# Editing a nanobody against a Clostridium PHP domain protein

Target, a PHP domain protein from Clostridium: MMNIDFHVHGLLSKKSKFDEELFLQAIENAKENGLNAFVLCEHFNAKDIYSIQSYLRENYEYEYDRYIVNDFSVFIGMEIDIKNEGHVILCGNRDNIEEIRKNLEDYITKPNFIDFEELLDMGEKCECLMIGSHPYRETHKLYLQPKELLKRLHALDLNATDIHSRGLEIVENEVKNLSQELNISYVTGSDSHYPIQLGSVRTIFNKNISTVKELINLIRENKYKVEVSKAIDLKVFSAKITKQYIKEKIIELDNKKIDI

Starting nanobody: QVQLQESGGGLVQAGDSLRLSCAASGRTDNIYPMGWFRQAPGKEREFVAASRYNGFAADSVKGRFTISRNNAKNTVYLQMNSLKPEDTAVYYCVALVYDEDDDDDDDDDLVYWGQGTQVTVSS

Folding the sequences together gives this model.
């Protein structure tokens, strides 16, 4: 049985440095909250995006399409900004994900993001799992993209941050209705940037999965369940407050070191 | 900019009640989560309770503390019943304002803190 979160960030923000101890804390918090896998999908334009991938390559076994980190499965992806507007998660083999990032180098700065169709072409060529992130988020309204393009996604993201922000009933209905209109599925993503948020949502498969191709097949067949934690508001609120507090403390410490 | 003003702290005995208030000013056109953290001497700040559309509280205070909210006044209230000496802390109001379309990062939320109000529960 696999309990997976499809939307996880290991970095505190796009501008934050990779912190190995914080990443391992995220793995342990995920395990303690009943997960045994997640998709690590850093923002594609995060300054330290390569550091976490290099850390994984140097320290952990890679089997089929995921790293094994202390008996926890870490699938590799990116969350990518697209033109006019929204986010798309690509999850795939680590070499394909890194190649896609190189091909996105000209598109890393707003407003010069890649066209949605071009990104879909890249994802399909590299056989990636393609998830539409938080499609109704006010700052990244993916739902406005052309429906013929949205139908090429494998799933939409029932997002824990959106649920906390706008309420479970509203967000679940929006995502369910859009997925039905497009004839695609939906999965869950915490959108975690701090370990406390892990376990807020999960997608449950009846077997362990080691390849992205099998993830795509099972998502297309709707052979899974989704679950929203009753503690979701506590997890998301506490994570966001703690994240900001820690970011401020890091800035204070860095300023002291610069003055040396 | 959001400014938070707490009130209602004080010295009470175990078993007593207190009601904390926190009024927000500045950004009043959206409903954003507001709530309370507390910091006991020698400890880190810990979550107590918060509300946006629904209230939620830490397990340590469930059943004793109740969060409520007046959206017309942008004010959140913490009703603290059956107070224990271990509830002694500085109670900080906090607001989490989701960042509107930021140019670089959709996870940069704005967090605002009040100045804190002391709650002391004597045995």
């Amino acid at each position: 049985m696999m309990n997976i979160d499809f939307h996880v960030h290991g970095l505190l923000s796009k501008k934050s440095k990779f912190d190995e101890e914080l990443f391992l804390q995220a793995i342990e918090n995920a395990k303690e909250n009943g997960l045994n896998a997640f998709v690590l999908c850093e923002h594609f334009n995060a300054k330290d995006i390569y550091s976490i991938q290099s850390y994984l390559r140097e320290n952990y076994e890679y089997e089929y399409d995921r790293y094994i980190v202390n008996d926890f499965s870490v699938f590799i992806g990116m969350e990518i900004d697209i033109k006019n507007e929204g986010h798309v998660i690509l999850c795939g083999n680590r070499d394909n994900i890194e190649e896609i990032r190189k091909n996105l180098e000209d598109y890393i700065t707003k407003p010069n993001f890649i066209d949605f169709e071009e990104l879909l072409d890249m994802g399909e060529k590299c056989e990636c799992l393609m998830i539409g992130s938080h499609p109704y988020r006010e700052t990244h309204k993916l739902y406005l993209q052309p429906k013929e393009l949205l139908k090429r996604l494998h799933a939409l993201d029932l997002n824990a941050t959106d649920i906390h922000s706008r309420g479970l009933e509203i967000v679940e209905n929006e995502v369910k209705n859009l997925s039905q209109e497009l004839n695609i599925s939906y999965v869950t993503g915490s959108d975690s940037h701090y370990p406390i948020q892990l376990g807020s949502v999960r997608t449950i498969f009846n077997k362990n999965i080691s390849t992205v191709k099998e993830l795509i097949n099972l998502i297309r067949e709707n052979k899974y369940k989704v679950e929203v934690s009753k503690a979701i508001d506590l997890k998301v609120f506490s994570a966001k407050i703690t994240k900001q507090y820690i970011k401020e403390k890091i800035i204070e410490l860095d300023n002291k070191k610069i003055d040396i | 900019q959001v400014q938070l003003q707490e009130s209602g702290g004080g010295l009470v005995q175990a078993g007593d009640s207190l009601r904390l208030s926190c009024a927000a000013s500045g950004r009043t056109d959206n409903i954003y989560p507001m709530g309370w953290f507390r910091q006991a001497p020698g400890k880190e700040r810990e979550f107590v309770a918060a509300s946006r559309y629904n209230g939620f509280a830490a397990d340590s205070v469930k059943g004793r503390f109740t969060i409520s909210r007046n959206n017309a006044k942008n004010t959140v209230y913490l009703q603290m019943n059956s107070l224990k000496p271990e509830d002694t802390a500085v109670y900080y109001c906090v607001a989490l304002v989701y960042d509107e379309d930021d140019d670089d990062d959709d996870d940069d939320d704005l967090v605002y803190w009040g100045q804190g109000t002391q709650v002391t529960v004597s045995s």

The site centers on a target helix bearing L234, F237, K240 and I241, which the binder covers with framework and CDR side chains. Target H164 and S165 lie alongside, and the binder's aspartate-rich CDR3 reaches loops around target K14 and R137.

All structures and changes in binding here are predictions, not measurements. Numbering is sequential along each chain, with no antibody scheme. Each variant is built on the reference, the best design up to that point.

## E100→L

Binder E100, in CDR3, only grazes target T139. Relative to the starting design, leucine seems to leave predicted complex formation unaffected, so the reference stands. L100 packs against target E138, but this contact brings no evident gain.

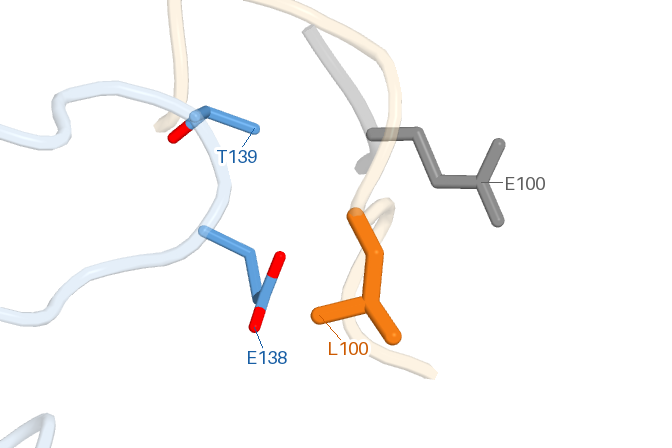
E100→L beside target E138 and T139, with the old side chain gray, the new one orange and target residues blue. Here and below, any dashes link polar atoms that lie close in one sampled model; the text follows the consensus of the predictions, so the two can differ.

## Y53→T + E100→L + D108→N

Binder Y53, in CDR2, brushes target S165, while in CDR3 E100 grazes T139 and D108 forms a salt bridge with K247. Together the edits strengthen predicted binding and become the reference.

T53 has no steady partner, L100 packs on target E138, and N108 trades the salt bridge for slight contact with T139. Binder D106 gains a backbone hydrogen bond to target K243. Since E100→L alone was neutral, the gain probably involves one or both of the other edits.

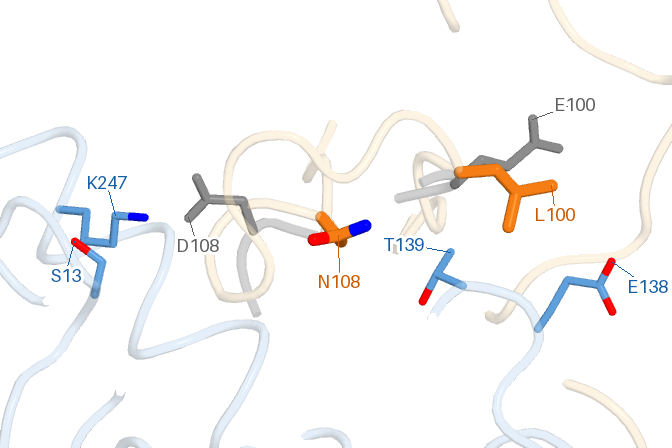
E100→L and D108→N with target S13, E138, T139 and K247.

## D102→N

Binder D102, in CDR3, lies at the edge of target T139. With asparagine in place, the binder is predicted to outperform the reference, and the edit is kept. The contact stays just as faint and does not explain the gain. Removing a charge may ease repulsion within this very acidic loop.

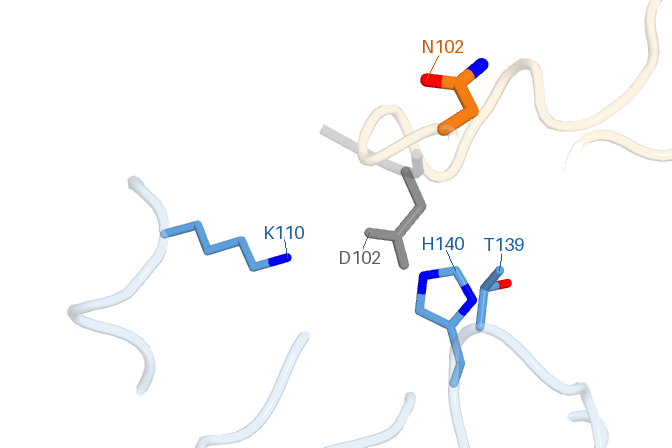
D102→N near target K110, T139 and H140.

## L100→P

Binder L100 rests against target E138. With proline, the binder appears to bind more tightly in the model and becomes the reference. P100 keeps that contact, while binder D105 leaves target H87 and H140 to hydrogen-bond with S13 and K14, and binder D106 pairs with K14. Proline's constrained backbone may reposition the loop.

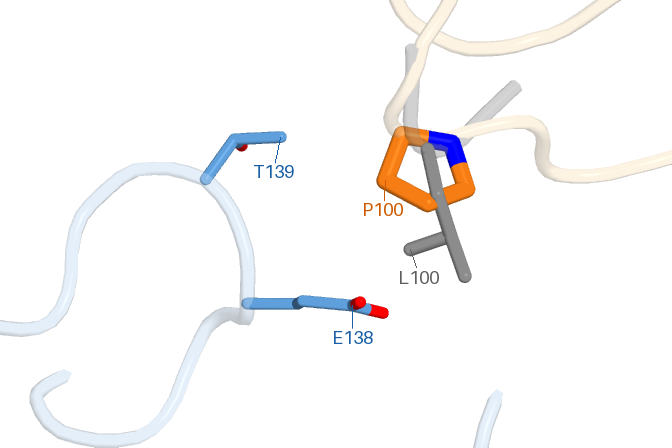
L100→P beside target E138 and T139.

## P33→T + R52→N + P100→L

Binder P33, in CDR1, packs on target H164 and F237. R52, in CDR2, hydrogen-bonds to the target's S165 backbone, and P100 touches E138. In a word, the prediction is better, and all three edits carry forward.

The pose shifts. T33 hydrogen-bonds to target H164 while still touching F237, and N52 bonds to D233 and to both the backbone and side chain of H164. Binder Y32 settles against H164 and S165, and L100 keeps the E138 contact. Short polar side chains plausibly suit this patch, though no edit is isolated.

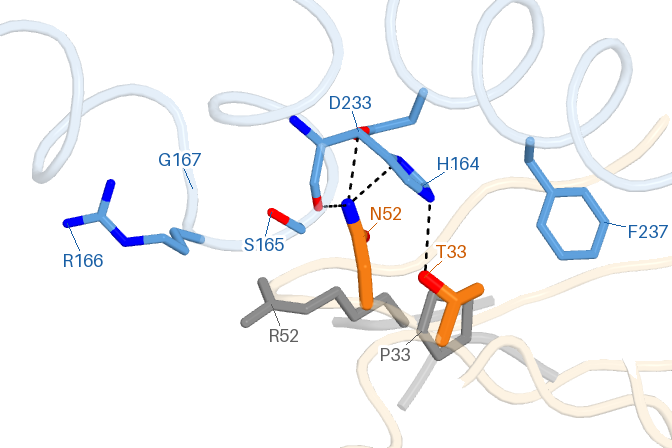
R52→N and P33→T among target H164, S165, D233 and F237.

## T33→A + T53→S + L96→H

Binder T33 bonds to target H164, T53 now packs on G167, and L96, in CDR3, lies against F237, K240 and I241. The predicted call is sharply reduced binding, and the variant is dropped. A33 cannot make the hydrogen bond, S53 has no steady partner, and H96 only skims the helix. Any of these losses could contribute.

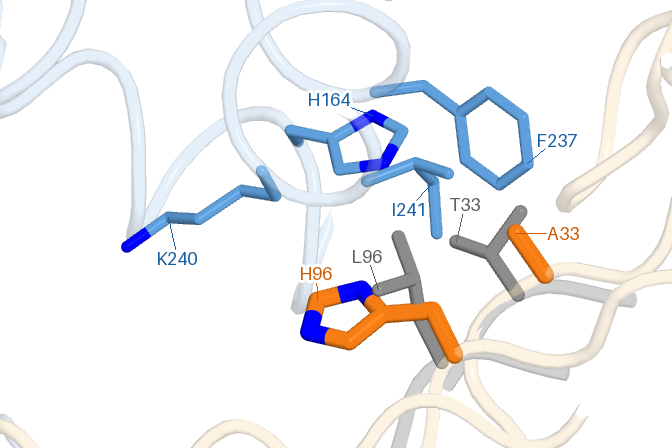
L96→H and T33→A with target H164, F237, K240 and I241.

## T33→R + F56→D + V111→L

Binder T33 contacts target H164 and F237. F56, in CDR2, covers H164, D233, L234 and F237, and V111, in CDR3, meets I241 and Q244. Relative to the reference, the edits are predicted to strongly disfavor complex formation and are discarded.

No reliable pose emerges, so new contacts are unknown. Arginine may crowd position 33, and aspartate would replace an aromatic ring with a negative charge near target D233.

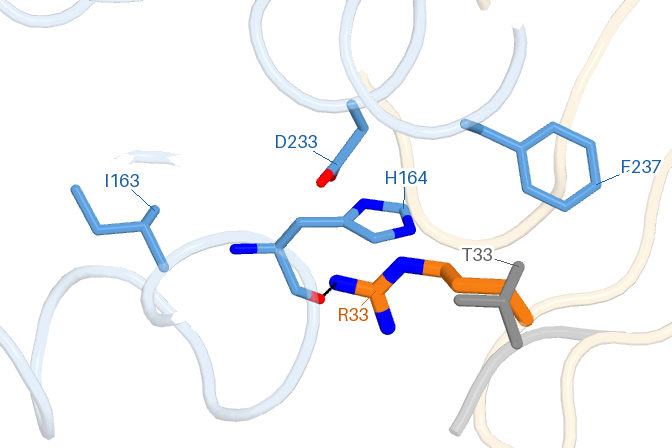
T33→R with target I163, H164, D233 and F237.

## N52→S + F56→N + V94→M

Binder N52 links target H164 and D233, F56 packs on both and on L234 and F237, and V94, in CDR3, lightly touches F237 and I241. The set greatly weakens predicted binding and is not kept. Again the model cannot place the binder with confidence. Both variants that put a small polar residue at 56 share this result, which suggests, without proving, that the ring matters.

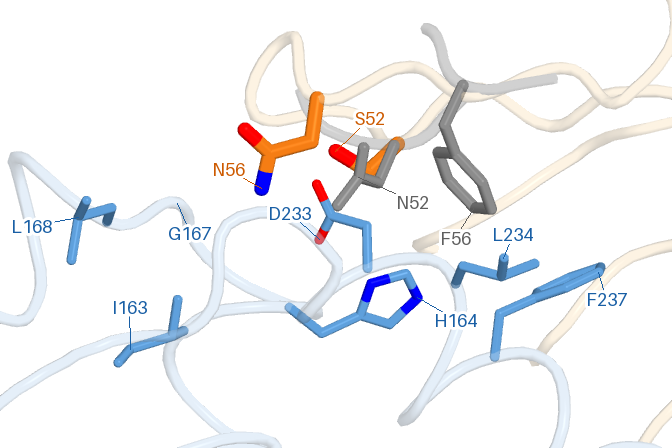
F56→N and N52→S, laid onto the reference pose, near target H164, D233, L234 and F237.

## L96→Q

Binder L96 packs on target F237, K240 and I241. With glutamine in place, the binder is predicted to fall far short of the reference, which stands. Q96 gains a hydrogen bond to target H164 and retains F237, but gives up packing on K240 and I241. A new polar contact apparently cannot replace leucine's hydrophobic fit.

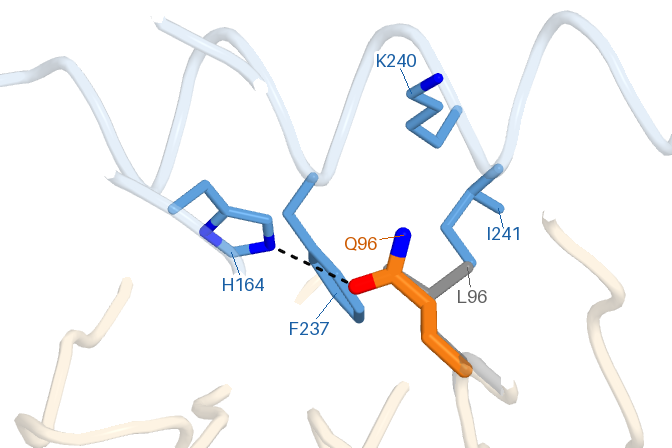
L96→Q with target H164, F237, K240 and I241.

## T33→K

Binder T33 bonds to target H164 and packs on F237. With lysine, the modelled binder appears to bind much less tightly, and threonine stays. K33 forms a salt bridge with target D233, but the hydrogen bond from position 33 disappears, as do binder N52's contacts with H164. The long side chain probably disrupts a network worth more than the ion pair.

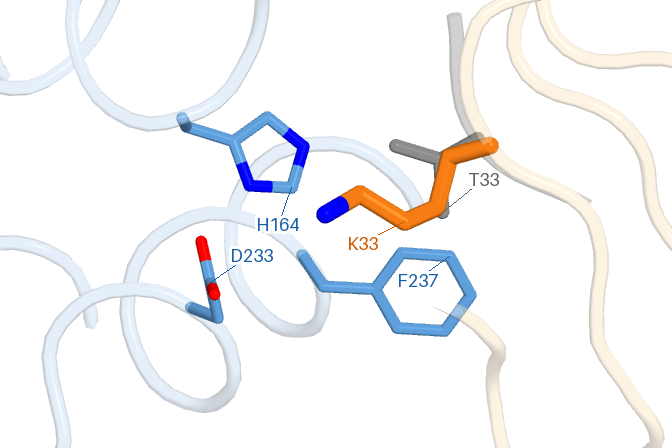
T33→K with target H164, D233 and F237.

## F56→W + D105→N + D109→T

Binder F56 covers target H164, D233, L234 and F237. In CDR3, D105 grazes K14 and D109 forms a salt bridge with K240. The prediction comes out neutral, leaving the reference unchanged.

W56 covers the same residues, N105 has no steady partner, and T109 loses the salt bridge. Binder N54 gains a hydrogen bond to target D233. A larger aromatic seems tolerated at 56, although gains and losses could be cancelling.

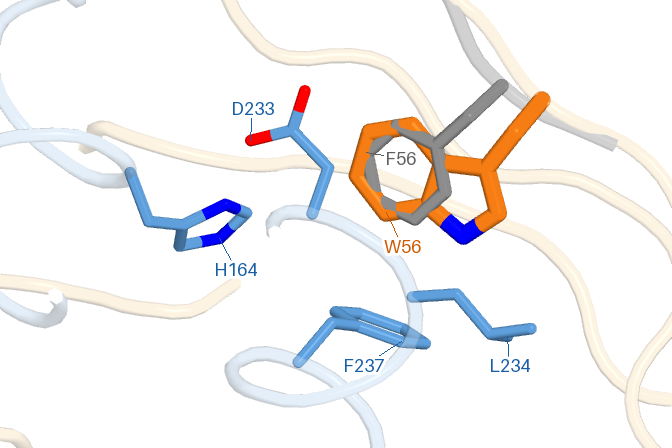
F56→W against target H164, D233, L234 and F237.

## G55→T

Binder G55, in CDR2, makes no lasting contact with the target. The predicted call for threonine is enhanced binding, and it joins the reference. T55 has no steady partner either, but neighboring N54 now hydrogen-bonds to target D233. Replacing flexible glycine may steady the loop, since the same bond appeared in the previous variant without a net gain.

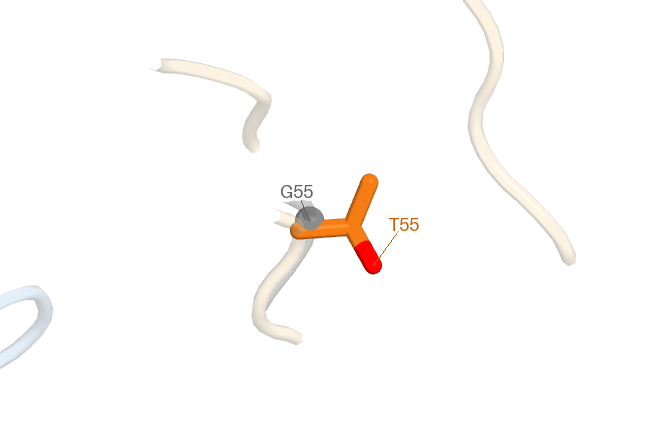
G55→T, with no target residue close enough to be drawn.

## L96→S + D104→S + D106→Y

In the binder's CDR3, L96 packs on target F237, K240 and I241, and D104 has no steady partner. D106 nestles against S13, K14 and H43, hydrogen-bonding to H43 and the K14 backbone. Relative to the reference, the edits seem to strongly disfavor predicted complex formation and are dropped.

S96 only brushes target F237, and neither S104 nor Y106 holds a contact. The result fits the other polar replacements of L96, though losing D106's bonds may also count.

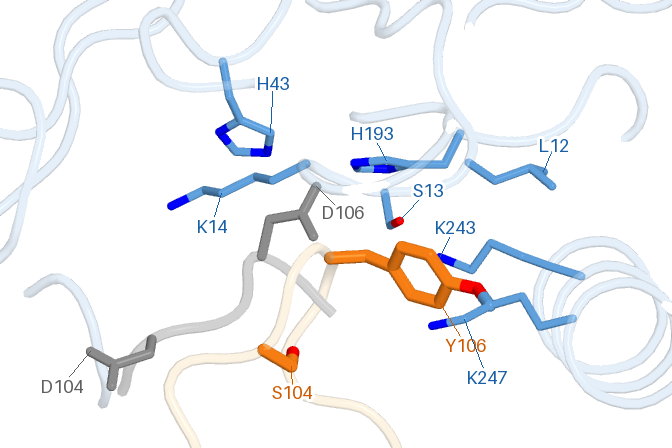
D106→Y and D104→S near target S13, K14 and H43.

## Y32→H + D103→P + D109→V

Binder Y32, in CDR1, packs on target H164 and S165. In CDR3, D103 and D109 form salt bridges with K110 and K240, respectively. The combination weakens predicted binding and is not kept.

H32 retains only target S165, P103 moves to T139 and H140, and V109 loses contact. Binder D107 switches from target K247 to K240. Reduced ion pairing and less cover over H164 are both plausible causes.

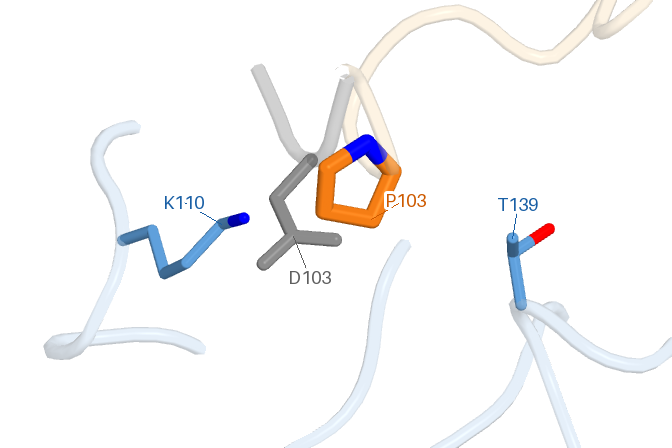
D103→P with target K110 and T139.

## N52→D

Binder N52 hydrogen-bonds to target H164 and D233. With aspartate in place, the binder is predicted to underperform the reference by a wide margin, so asparagine stays. D52 still bonds to the H164 side chain, but loses the bonds to its backbone and to D233. The shape is nearly unchanged, so the likely cause is exchanging a hydrogen-bond donor for a negative charge beside target D233.

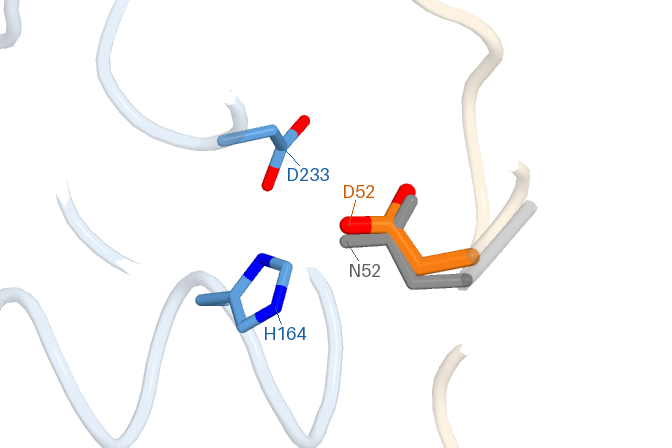
N52→D with target H164 and D233.

## The resulting design

The best design is the G55→T variant, carrying P33→T + R52→N + Y53→T + G55→T + E100→L + D102→N + D108→N. Its predicted binding is far better than the start's, and its interface is modelled with confidence.

Final nanobody: QVQLQESGGGLVQAGDSLRLSCAASGRTDNIYTMGWFRQAPGKEREFVAASNTNTFAADSVKGRFTISRNNAKNTVYLQMNSLKPEDTAVYYCVALVYDLDNDDDDDNDLVYWGQGTQVTVSS

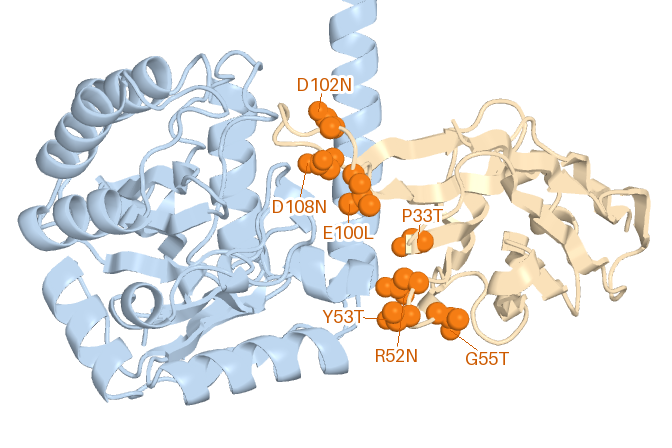
The final complex, with the target pale blue, the binder pale orange and side chains that differ from the start as orange spheres.

## What this target wants

The predictions favor hydrophobic cover over target L234, F237 and I241. Binder L96 and an aromatic residue at 56 provide it, supported by framework F37, F47 and W113, which remain untested. Every variant with a polar residue at 96, or a small polar one at 56, fares much worse.

Around target H164 and D233, the predictions favor short, neutral hydrogen-bonding side chains, namely binder T33 and N52, with Y32 and N54 alongside. They argue against a long cation at 33 or an acid at 52.

In CDR3, binder D103, D107 and D109 pair with target lysines, and D106 bonds to target K14 and H43, though their individual worth is unresolved. Positions with little direct contact also deserve attention, as the models prefer asparagine at binder 102 and threonine at 55.